# Nanobody substitutions against a helix-turn-helix protein

The target was a helix-turn-helix domain-containing protein from Pseudonocardiaceae, possibly just one domain of it.

Target sequence: MTAAHPDVAALLAQVVQLLASHSHEPATVPQPREPTPASVMLTVEEAAERLRIGRTTAWNLVKSGELRSVSIGRLRRVPAAEVQSYADQLMRGN

Starting nanobody, numbered sequentially along the chain: QVQLQESGGGLVQAGGSLRLSCAASGNIDSFIVMGWYRQAPGKEREFVAAILEDGTTFYADSVKGRFTISRDNAKNTVYLQMNSLKPEDTAVYYCASGRQKYWGQGTQVTVSS

Backbone model:
Amino acid sequence: MTAAHPDVAALLAQVVQLLASHSHEPATVPQPREPTPASVMLTVEEAAERLRIGRTTAWNLVKSGELRSVSIGRLRRVPAAEVQSYADQLMRGN
Amino acid sequence: QVQLQESGGGLVQAGGSLRLSCAASGNIDSFIVMGWYRQAPGKEREFVAAILEDGTTFYADSVKGRFTISRDNAKNTVYLQMNSLKPEDTAVYYCASGRQKYWGQGTQVTVSS
């Protein structure tokens, strides 16, 4: 496994901080705090919010398969781990 | 299929500016996210900046405040405005899309001290 480039590590930290700060904004945040374990299933809208992208853009990523998701009945869900994997790969440089 | 064509590279003095372009053609579903990556001699390719179709941007810490990524969705073209260039920015710059499935040929940027 290639060692993480400093820019990649900083960007991964920003993604983690973004997810945590979205969940930890005090008093003025309308939603309850939520942990980000690998087993958490997000709505497409929640995934969009964690990536700080528009809802339509997140749906387009789901439709293209670039953001992996599952169907649970009529509902579309994105694993929280997939959000992290998408961000990690975007920043990896391959 | 998908084609990416970079342009705008060249030789510039430190402190100078360059604007890179990446023209994309083909399946529009592959252009939801587009990004710039760079590879300096003897180093691994690294992330520089990315932009999504809705205009959302991400930058590597090393370029924040100096580089600006933008896109023209009507032309499927992405730009990288590089200001305050440093010798450390010397690299081949690559455009990529489709979760890094598609890559351009690269354009050389050389920043002389």
């Amino acid at each position: 496994m290639t060692a993480a480039h400093p820019d990649v590590a900083a960007l991964l930290a920003q993604v983690v901080q973004l997810l945590a700060s979205h969940s930890h904004e005090p008093a003025t945040v309308p939603q309850p705090r939520e942990p980000t374990p690998a087993s958490v299933m997000l709505t497409v809208e929640e995934a969009a919010e964690r990536l700080r992208i528009g809802r339509t853009t997140a749906w387009n990523l789901v439709k293209s398969g670039e953001l992996r998701s599952v169907s649970i009945g009529r509902l579309r869900r994105v694993p929280a781990a997939e959000v992290q994997s998408y961000a990690d790969q975007l920043m990896r440089g391959n | 299929q998908v084609q990416l064509q970079e342009s705008g590279g060249g030789l510039v003095q430190a402190g100078g500016s360059l604007r890179l372009s990446c023209a994309a053609s083909g399946n529009i579903d592959s252009f939801i996210v587009m990004g710039w990556y760079r590879q300096a001699p003897g180093k691994e390719r690294e992330f520089v900046a990315a932009i999504l179709e809705d205009g959302t941007t991400f930058y590597a810490d090393s370029v924040k405040g100096r580089f600006t990524i933008s896109r023209d969705n009507a032309k499927n073209t992405v730009y990288l405005q590089m200001n305050s260039l440093k010798p450390e920015d010397t690299a081949v710059y690559y455009c990529a899309s489709g979760r890094q499935k598609y890559w351009g040929q690269g354009t050389q940027v050389t920043v002389s001290s």

Every structure and binding effect here is a model prediction, and experiments might tell a different story.

## CDR2 and the flanking loops

We began in the binder's CDR2, with E53H and D54T. Glu53 lay against the target's helical Thr57 and Asn60, hydrogen-bonding to the latter, while Asp54 bonded to Thr57 and the Gly54 backbone. The pair ranked worse, and the model could not place the nanobody reliably. Disrupting those bonds was a plausible cause.

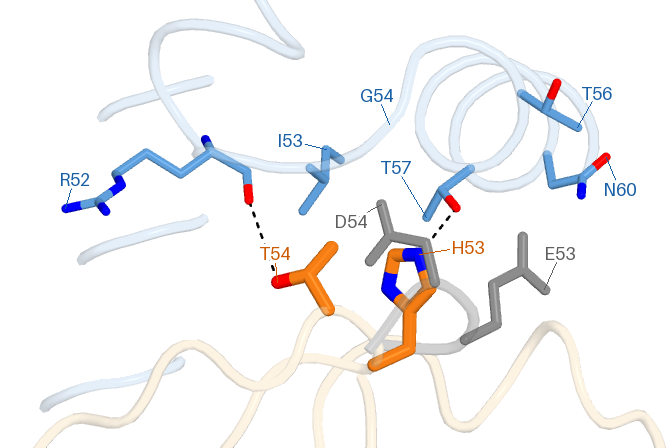
E53H and D54T near target Gly54, Thr57 and Asn60, with old side chains gray, new ones orange and target residues blue. Each close-up shows one of several predicted models, with close polar atoms joined by dashes; the discussion ignores those that don't recur across predictions.

The starting design remained the template, our running best, for V33P, D54S and F58N. Besides changing Asp54, these replaced CDR1's Val33, which grazed target Glu66, Tyr86 and Leu90, and CDR2's Phe58, which rested on Leu90 and Met91. Predicted affinity decreased, with no dependable binding mode. Trading an aromatic ring for a small amide may have cost hydrophobic contact.

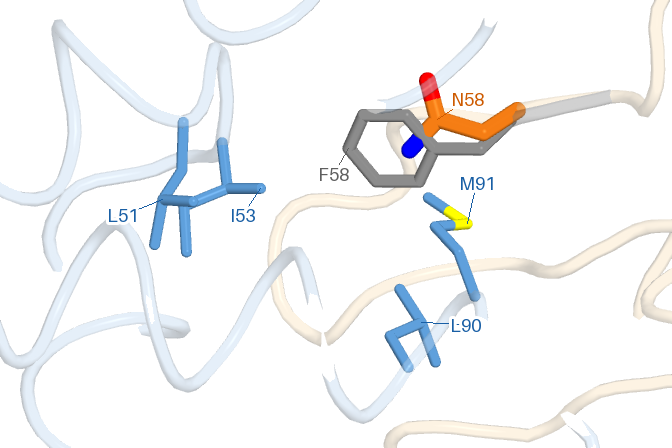
F58N, overlaid on the earlier pose, near target Leu51, Ile53, Leu90 and Met91.

## CDR3 and the surface around target Glu66

Round three made one substitution, G98A, at a CDR3 glycine that only brushed target Glu66. It was computed to be unfavorable, and the complex became uncertain. So faint a contact explained little; perhaps the loop needed glycine's flexibility or lack of bulk.

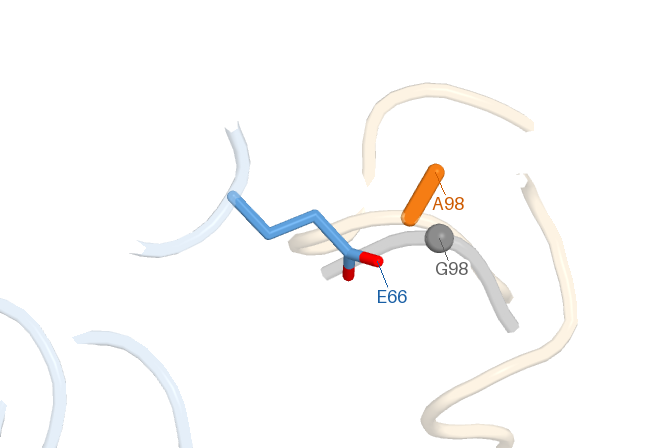
G98A beside target Glu66.

Next came V33I, L52H, G98T and R99Y. The binder's Val33 and Gly98 made marginal contacts, and Leu52 sat on target Ile53 and Thr57. Arg99 formed a salt bridge with target Glu82, hydrogen-bonded to Glu66, Ser85 and Gln89, and leaned on Tyr86. This variant ranked worse and lacked a trustworthy pose. Losing the positive charge was one suspect among several.

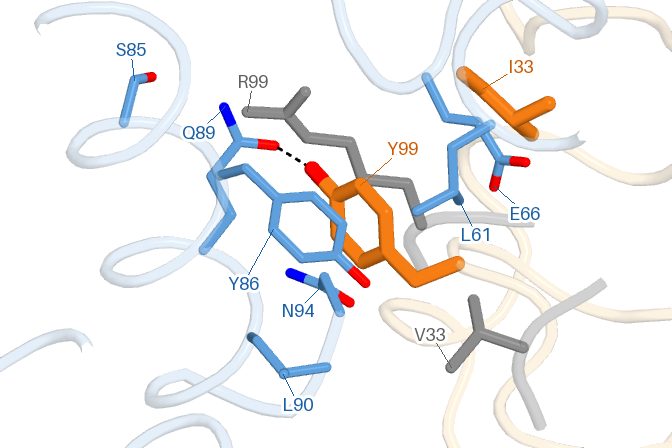
R99Y and V33I near target Glu66, Tyr86, Gln89 and Leu90.

R99W then changed that salt-bridging arginine alone. Predicted affinity was lower, and the docking was unresolved. Tryptophan offers a broad surface but no charge, so it probably could not satisfy the acidic patch of target Glu66 and Glu82.

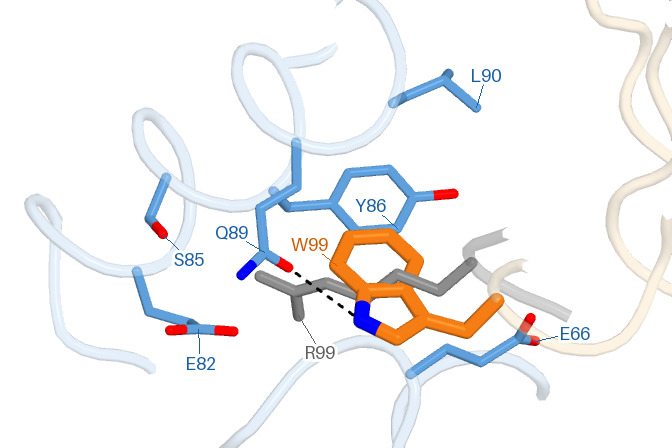
R99W near target Glu66, Glu82, Tyr86 and Gln89.

Round six combined E53A, G98S, R99P and Q100L. These altered the binder's glutamate bonded to target Asn60, the glycine beside Glu66, the arginine paired with Glu82, and a glutamine bonded to the Gln89 backbone. The set was computed to be unfavorable, with no clear placement. Proline lacks both a charge and a backbone NH, though any of the changes might have contributed.

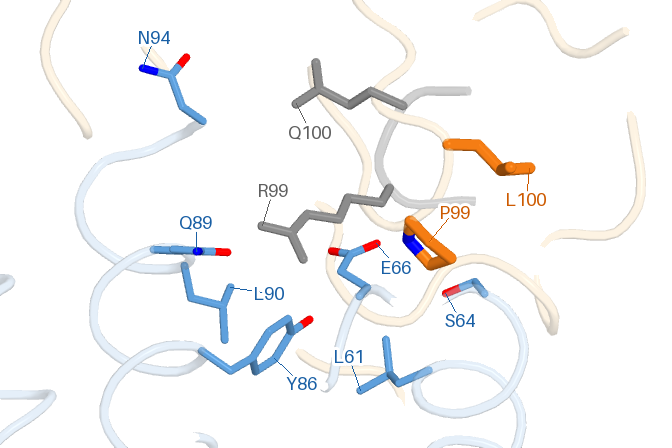
R99P and Q100L near target Glu66, Tyr86, Gln89 and Leu90.

## CDR2 and the target loop at Ile53

With T56N, we returned to CDR2, where Thr56 nestled against target Ile53. Predicted affinity decreased, and the model settled on no firm arrangement. Threonine's methyl group may have suited that nonpolar neighbor better than an amide did.

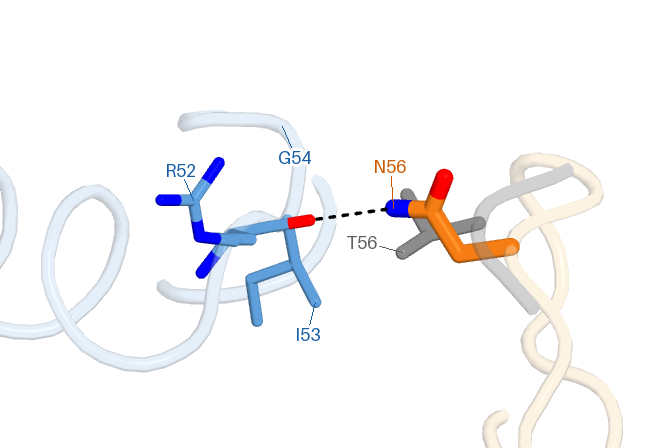
T56N beside target Arg52, Ile53 and Gly54.

D54T was then tried alone, replacing the aspartate bonded to target Thr57 and the Gly54 backbone. It ranked worse, leaving the pose in doubt. A carboxylate can accept hydrogen bonds on both oxygens, and a single hydroxyl probably could not bridge the target's loop and helix in the same way.

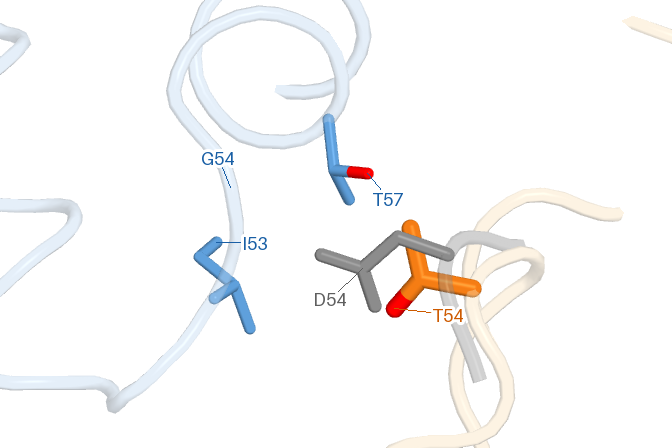
D54T beside target Ile53, Gly54 and Thr57.

Round nine paired E53N with D54I, at the binder's acids facing target Asn60, Thr57 and Gly54. Predicted affinity was lower, without a credible complex. Isoleucine's side chain cannot hydrogen-bond, and asparagine may have been too short to reach Asn60.

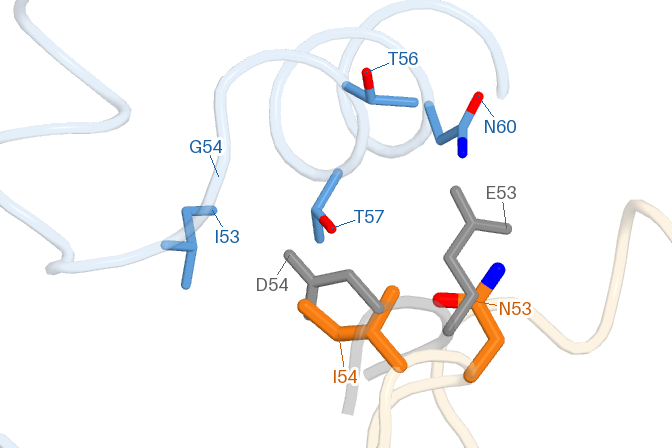
D54I and E53N near target Gly54, Thr57 and Asn60.

## CDR1 and positions around it

I32T, D54N and G98F followed. CDR1's Ile32 rested on target Asn60 and Leu61, Asp54 held Gly54 and Thr57, and Gly98 skimmed Glu66. The combination was computed to be unfavorable, and its orientation was uncertain. Added polarity at binder position 32, lost charge at 54 or bulk at 98 could each have been responsible.

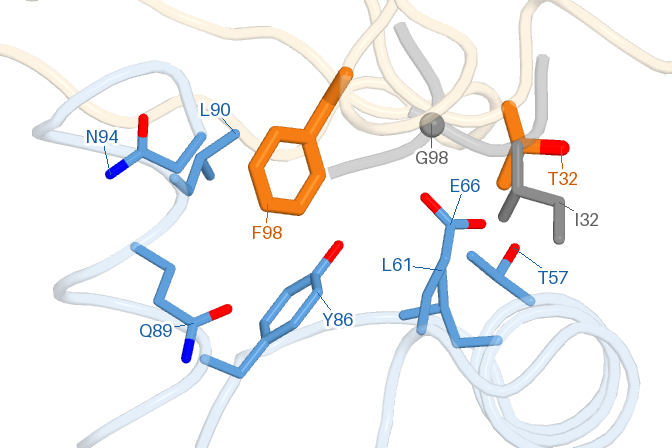
I32T and G98F near target Thr57, Leu61, Glu66 and Tyr86.

Y59D changed a CDR2 tyrosine that made no consistent contact with the target. Predicted affinity was essentially unchanged. The aspartate also stayed out of the interface, which probably explained the indifference, although binder Gln100 gained a hydrogen bond to the target's Arg92 backbone. The starting design remained the template.

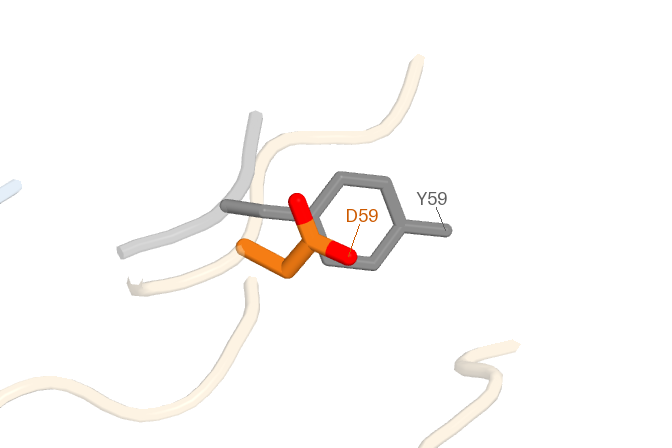
Y59D, with no target residue close enough to be drawn.

Round twelve made S30K and V33A in CDR1. Ser30 just reached target Glu66, and Val33 grazed Glu66, Tyr86 and Leu90. The pair ranked better and became the template. Lys30 brushed target Ser64, Ala33 stayed lightly against Tyr86 and Leu90, and Gln100 bonded to the Arg92 backbone. That bond had also appeared without benefit in round eleven, so the contacts offered little explanation. Alanine may have eased crowding.

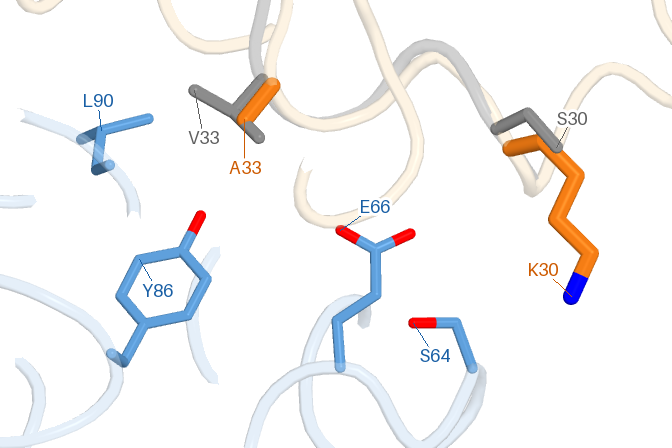
V33A and S30K near target Ser64, Glu66, Tyr86 and Leu90.

## The target helices carrying Asn60 and Leu90

On this new template came A33V and F58Y. The binder's Ala33 lightly touched target Tyr86 and Leu90, and Phe58 covered Leu90 and Met91. Predicted affinity decreased sharply, and no reliable pose emerged. Restoring valine might have brought back crowding, but this round could not separate that from the added hydroxyl.

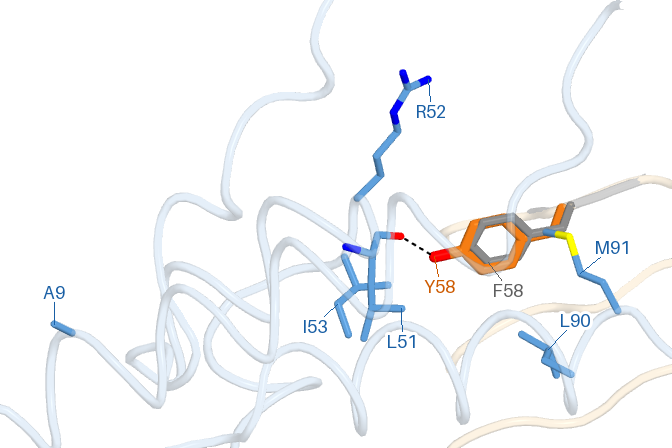
F58Y near target Leu51, Ile53, Leu90 and Met91.

Round fourteen brought I32V, E53Q and R99K. The binder's Ile32 lay on target Asn60 and Leu61, and Glu53 on Thr57 and Asn60. Arg99 paired with Glu82 but also sat near the target's positively charged Arg68. Predicted affinity increased, and all three substitutions were carried forward.

Val32 kept the same neighbors, and Gln53 kept the Asn60 bond while leaving Thr57. Lys99 preserved the salt bridge, reached Leu90 and no longer crowded Arg68, which may have relieved repulsion. Elsewhere, the binder's Ala33 backbone bonded to Glu66 and its Gln100 to the Leu90 backbone, while its Leu52 lost touch with Ile53.

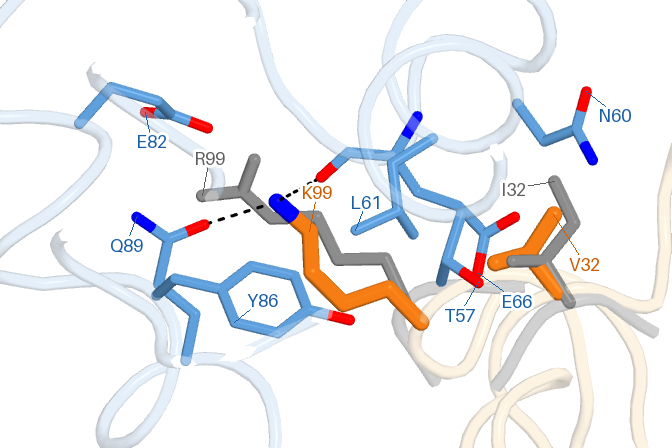
R99K and I32V near target Asn60, Leu61, Glu66, Glu82 and Gln89.

V32I and D54E each added a carbon, at the valine on target Asn60 and Leu61 and at the aspartate against Gly54 and Thr57. This variant ranked far worse, with no convincing docking. Isoleucine had fitted earlier templates, so suspicion fell on glutamate, which kept the charge but perhaps overshot its partners.

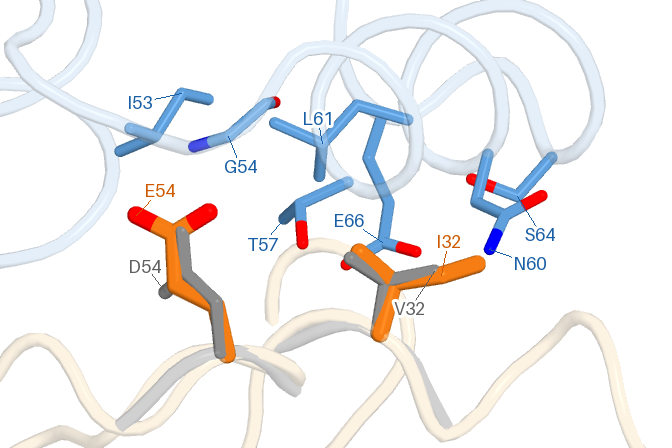
V32I and D54E, overlaid on the earlier pose, near target Gly54, Thr57, Asn60 and Leu61.

F58Y was next made alone, on a template whose Phe58 lay against target Ala87 and Leu90. It was computed to be favorable and was kept. Tyr58 held the same contacts, and the binder's Val32 backbone gained a hydrogen bond to target Glu66. The hydroxyl had no evident partner, so the reason was unclear. The result cast suspicion on A33V in round thirteen, although the templates differed.

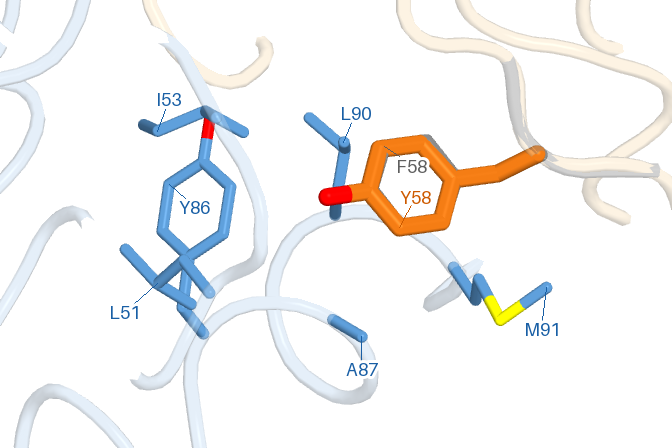
F58Y near target Leu51, Tyr86, Ala87 and Leu90.

## CDR2 and the adjoining nonpolar patch

D54S removed the carboxylate that bonded to target Thr57 and the Gly54 backbone. Predicted affinity was much lower, and the nanobody could not be positioned with any certainty. Like threonine, serine probably lacked the charge and geometry to hold both partners.

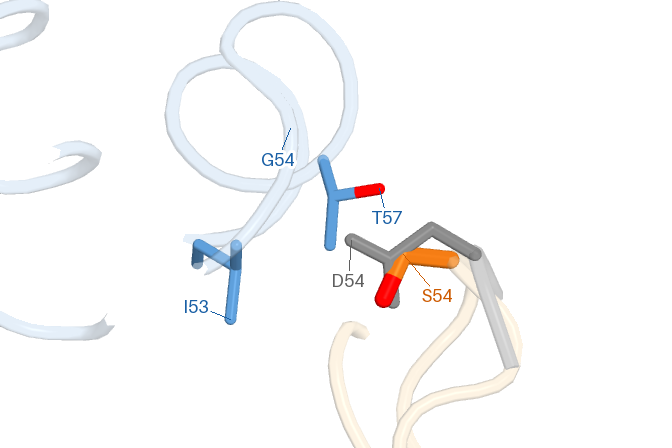
D54S, overlaid on the earlier pose, beside target Ile53, Gly54 and Thr57.

Round eighteen combined K30Y, V32I, L52F and Q53E. The binder's Lys30 skimmed target Ser64 and Glu66, Val32 met Asn60, Leu61 and Glu66, Leu52 rested only on Thr57, and Gln53 bonded to Asn60. The set ranked better and became the template.

Phe52 now spanned target Ile53, Thr57, Tyr86 and Leu90. Filling that largely nonpolar patch was a likely contributor, though it was never tested alone. Tyr30 only grazed Glu66, Ile32 stayed on Asn60 and Leu61, and Glu53 regained Thr57. The binder's Tyr58 traded its Ala87 and Leu90 contacts for a bond to the Leu51 backbone. Its Lys99 gained packing on Tyr86 and a backbone bond to Gln89, while Ala33 lost its bond to Glu66.

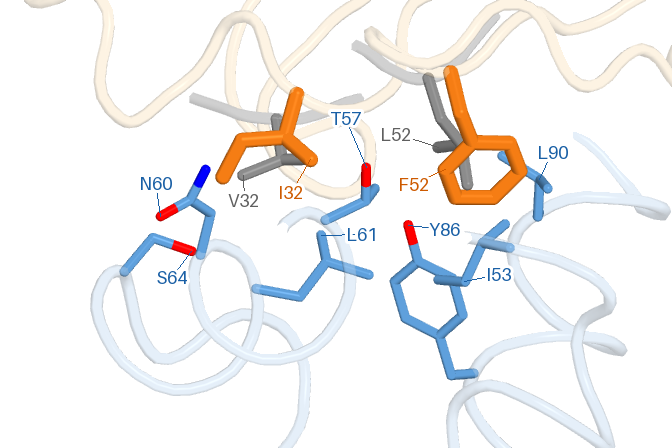
V32I and L52F near target Ile53, Thr57, Asn60, Leu61, Tyr86 and Leu90.

## What the target wanted

That design was the best overall. Carrying S30Y, V33A, L52F, F58Y and R99K, it ranked far better than the start and had a confidently modelled interface.

Final sequence: QVQLQESGGGLVQAGGSLRLSCAASGNIDYFIAMGWYRQAPGKEREFVAAIFEDGTTYYADSVKGRFTISRDNAKNTVYLQMNSLKPEDTAVYYCASGKQKYWGQGTQVTVSS

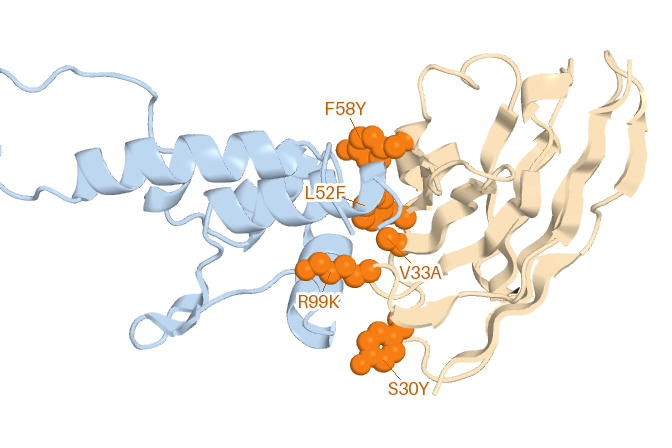
The final complex, with the target pale blue, the binder pale orange and side chains that differ from the start as orange spheres.

The predictions favored two polar anchors on the binder. One was aspartate at position 54, bonded to target Gly54 and Thr57; every variant replacing it ranked worse, even with asparagine or glutamate. The other was a flexible positive side chain at 99, paired with target Glu82: lysine or arginine, rather than an aromatic residue or proline.

Around those anchors, the predictions favored nonpolar packing. The binder's Phe52 joined target Ile53 to Tyr86 and Leu90, Tyr58 lay on Met91 and bonded to the Leu51 backbone, and isoleucine or valine at 32 covered Leu61. Glutamate or glutamine at binder position 53 reached target Asn60, Thr56 sat on Ile53, and Gln100 bonded to the Gln89 backbone. The binder's Tyr37, Phe47 and Ala50, never varied, met the target around Leu90 and Met91.

Finally, the predictions favored keeping small residues at the binder's lightly touching positions 33 and 98. Alanine served best at 33, though it was never tested alone, and at 98 even alanine was a substitution to avoid.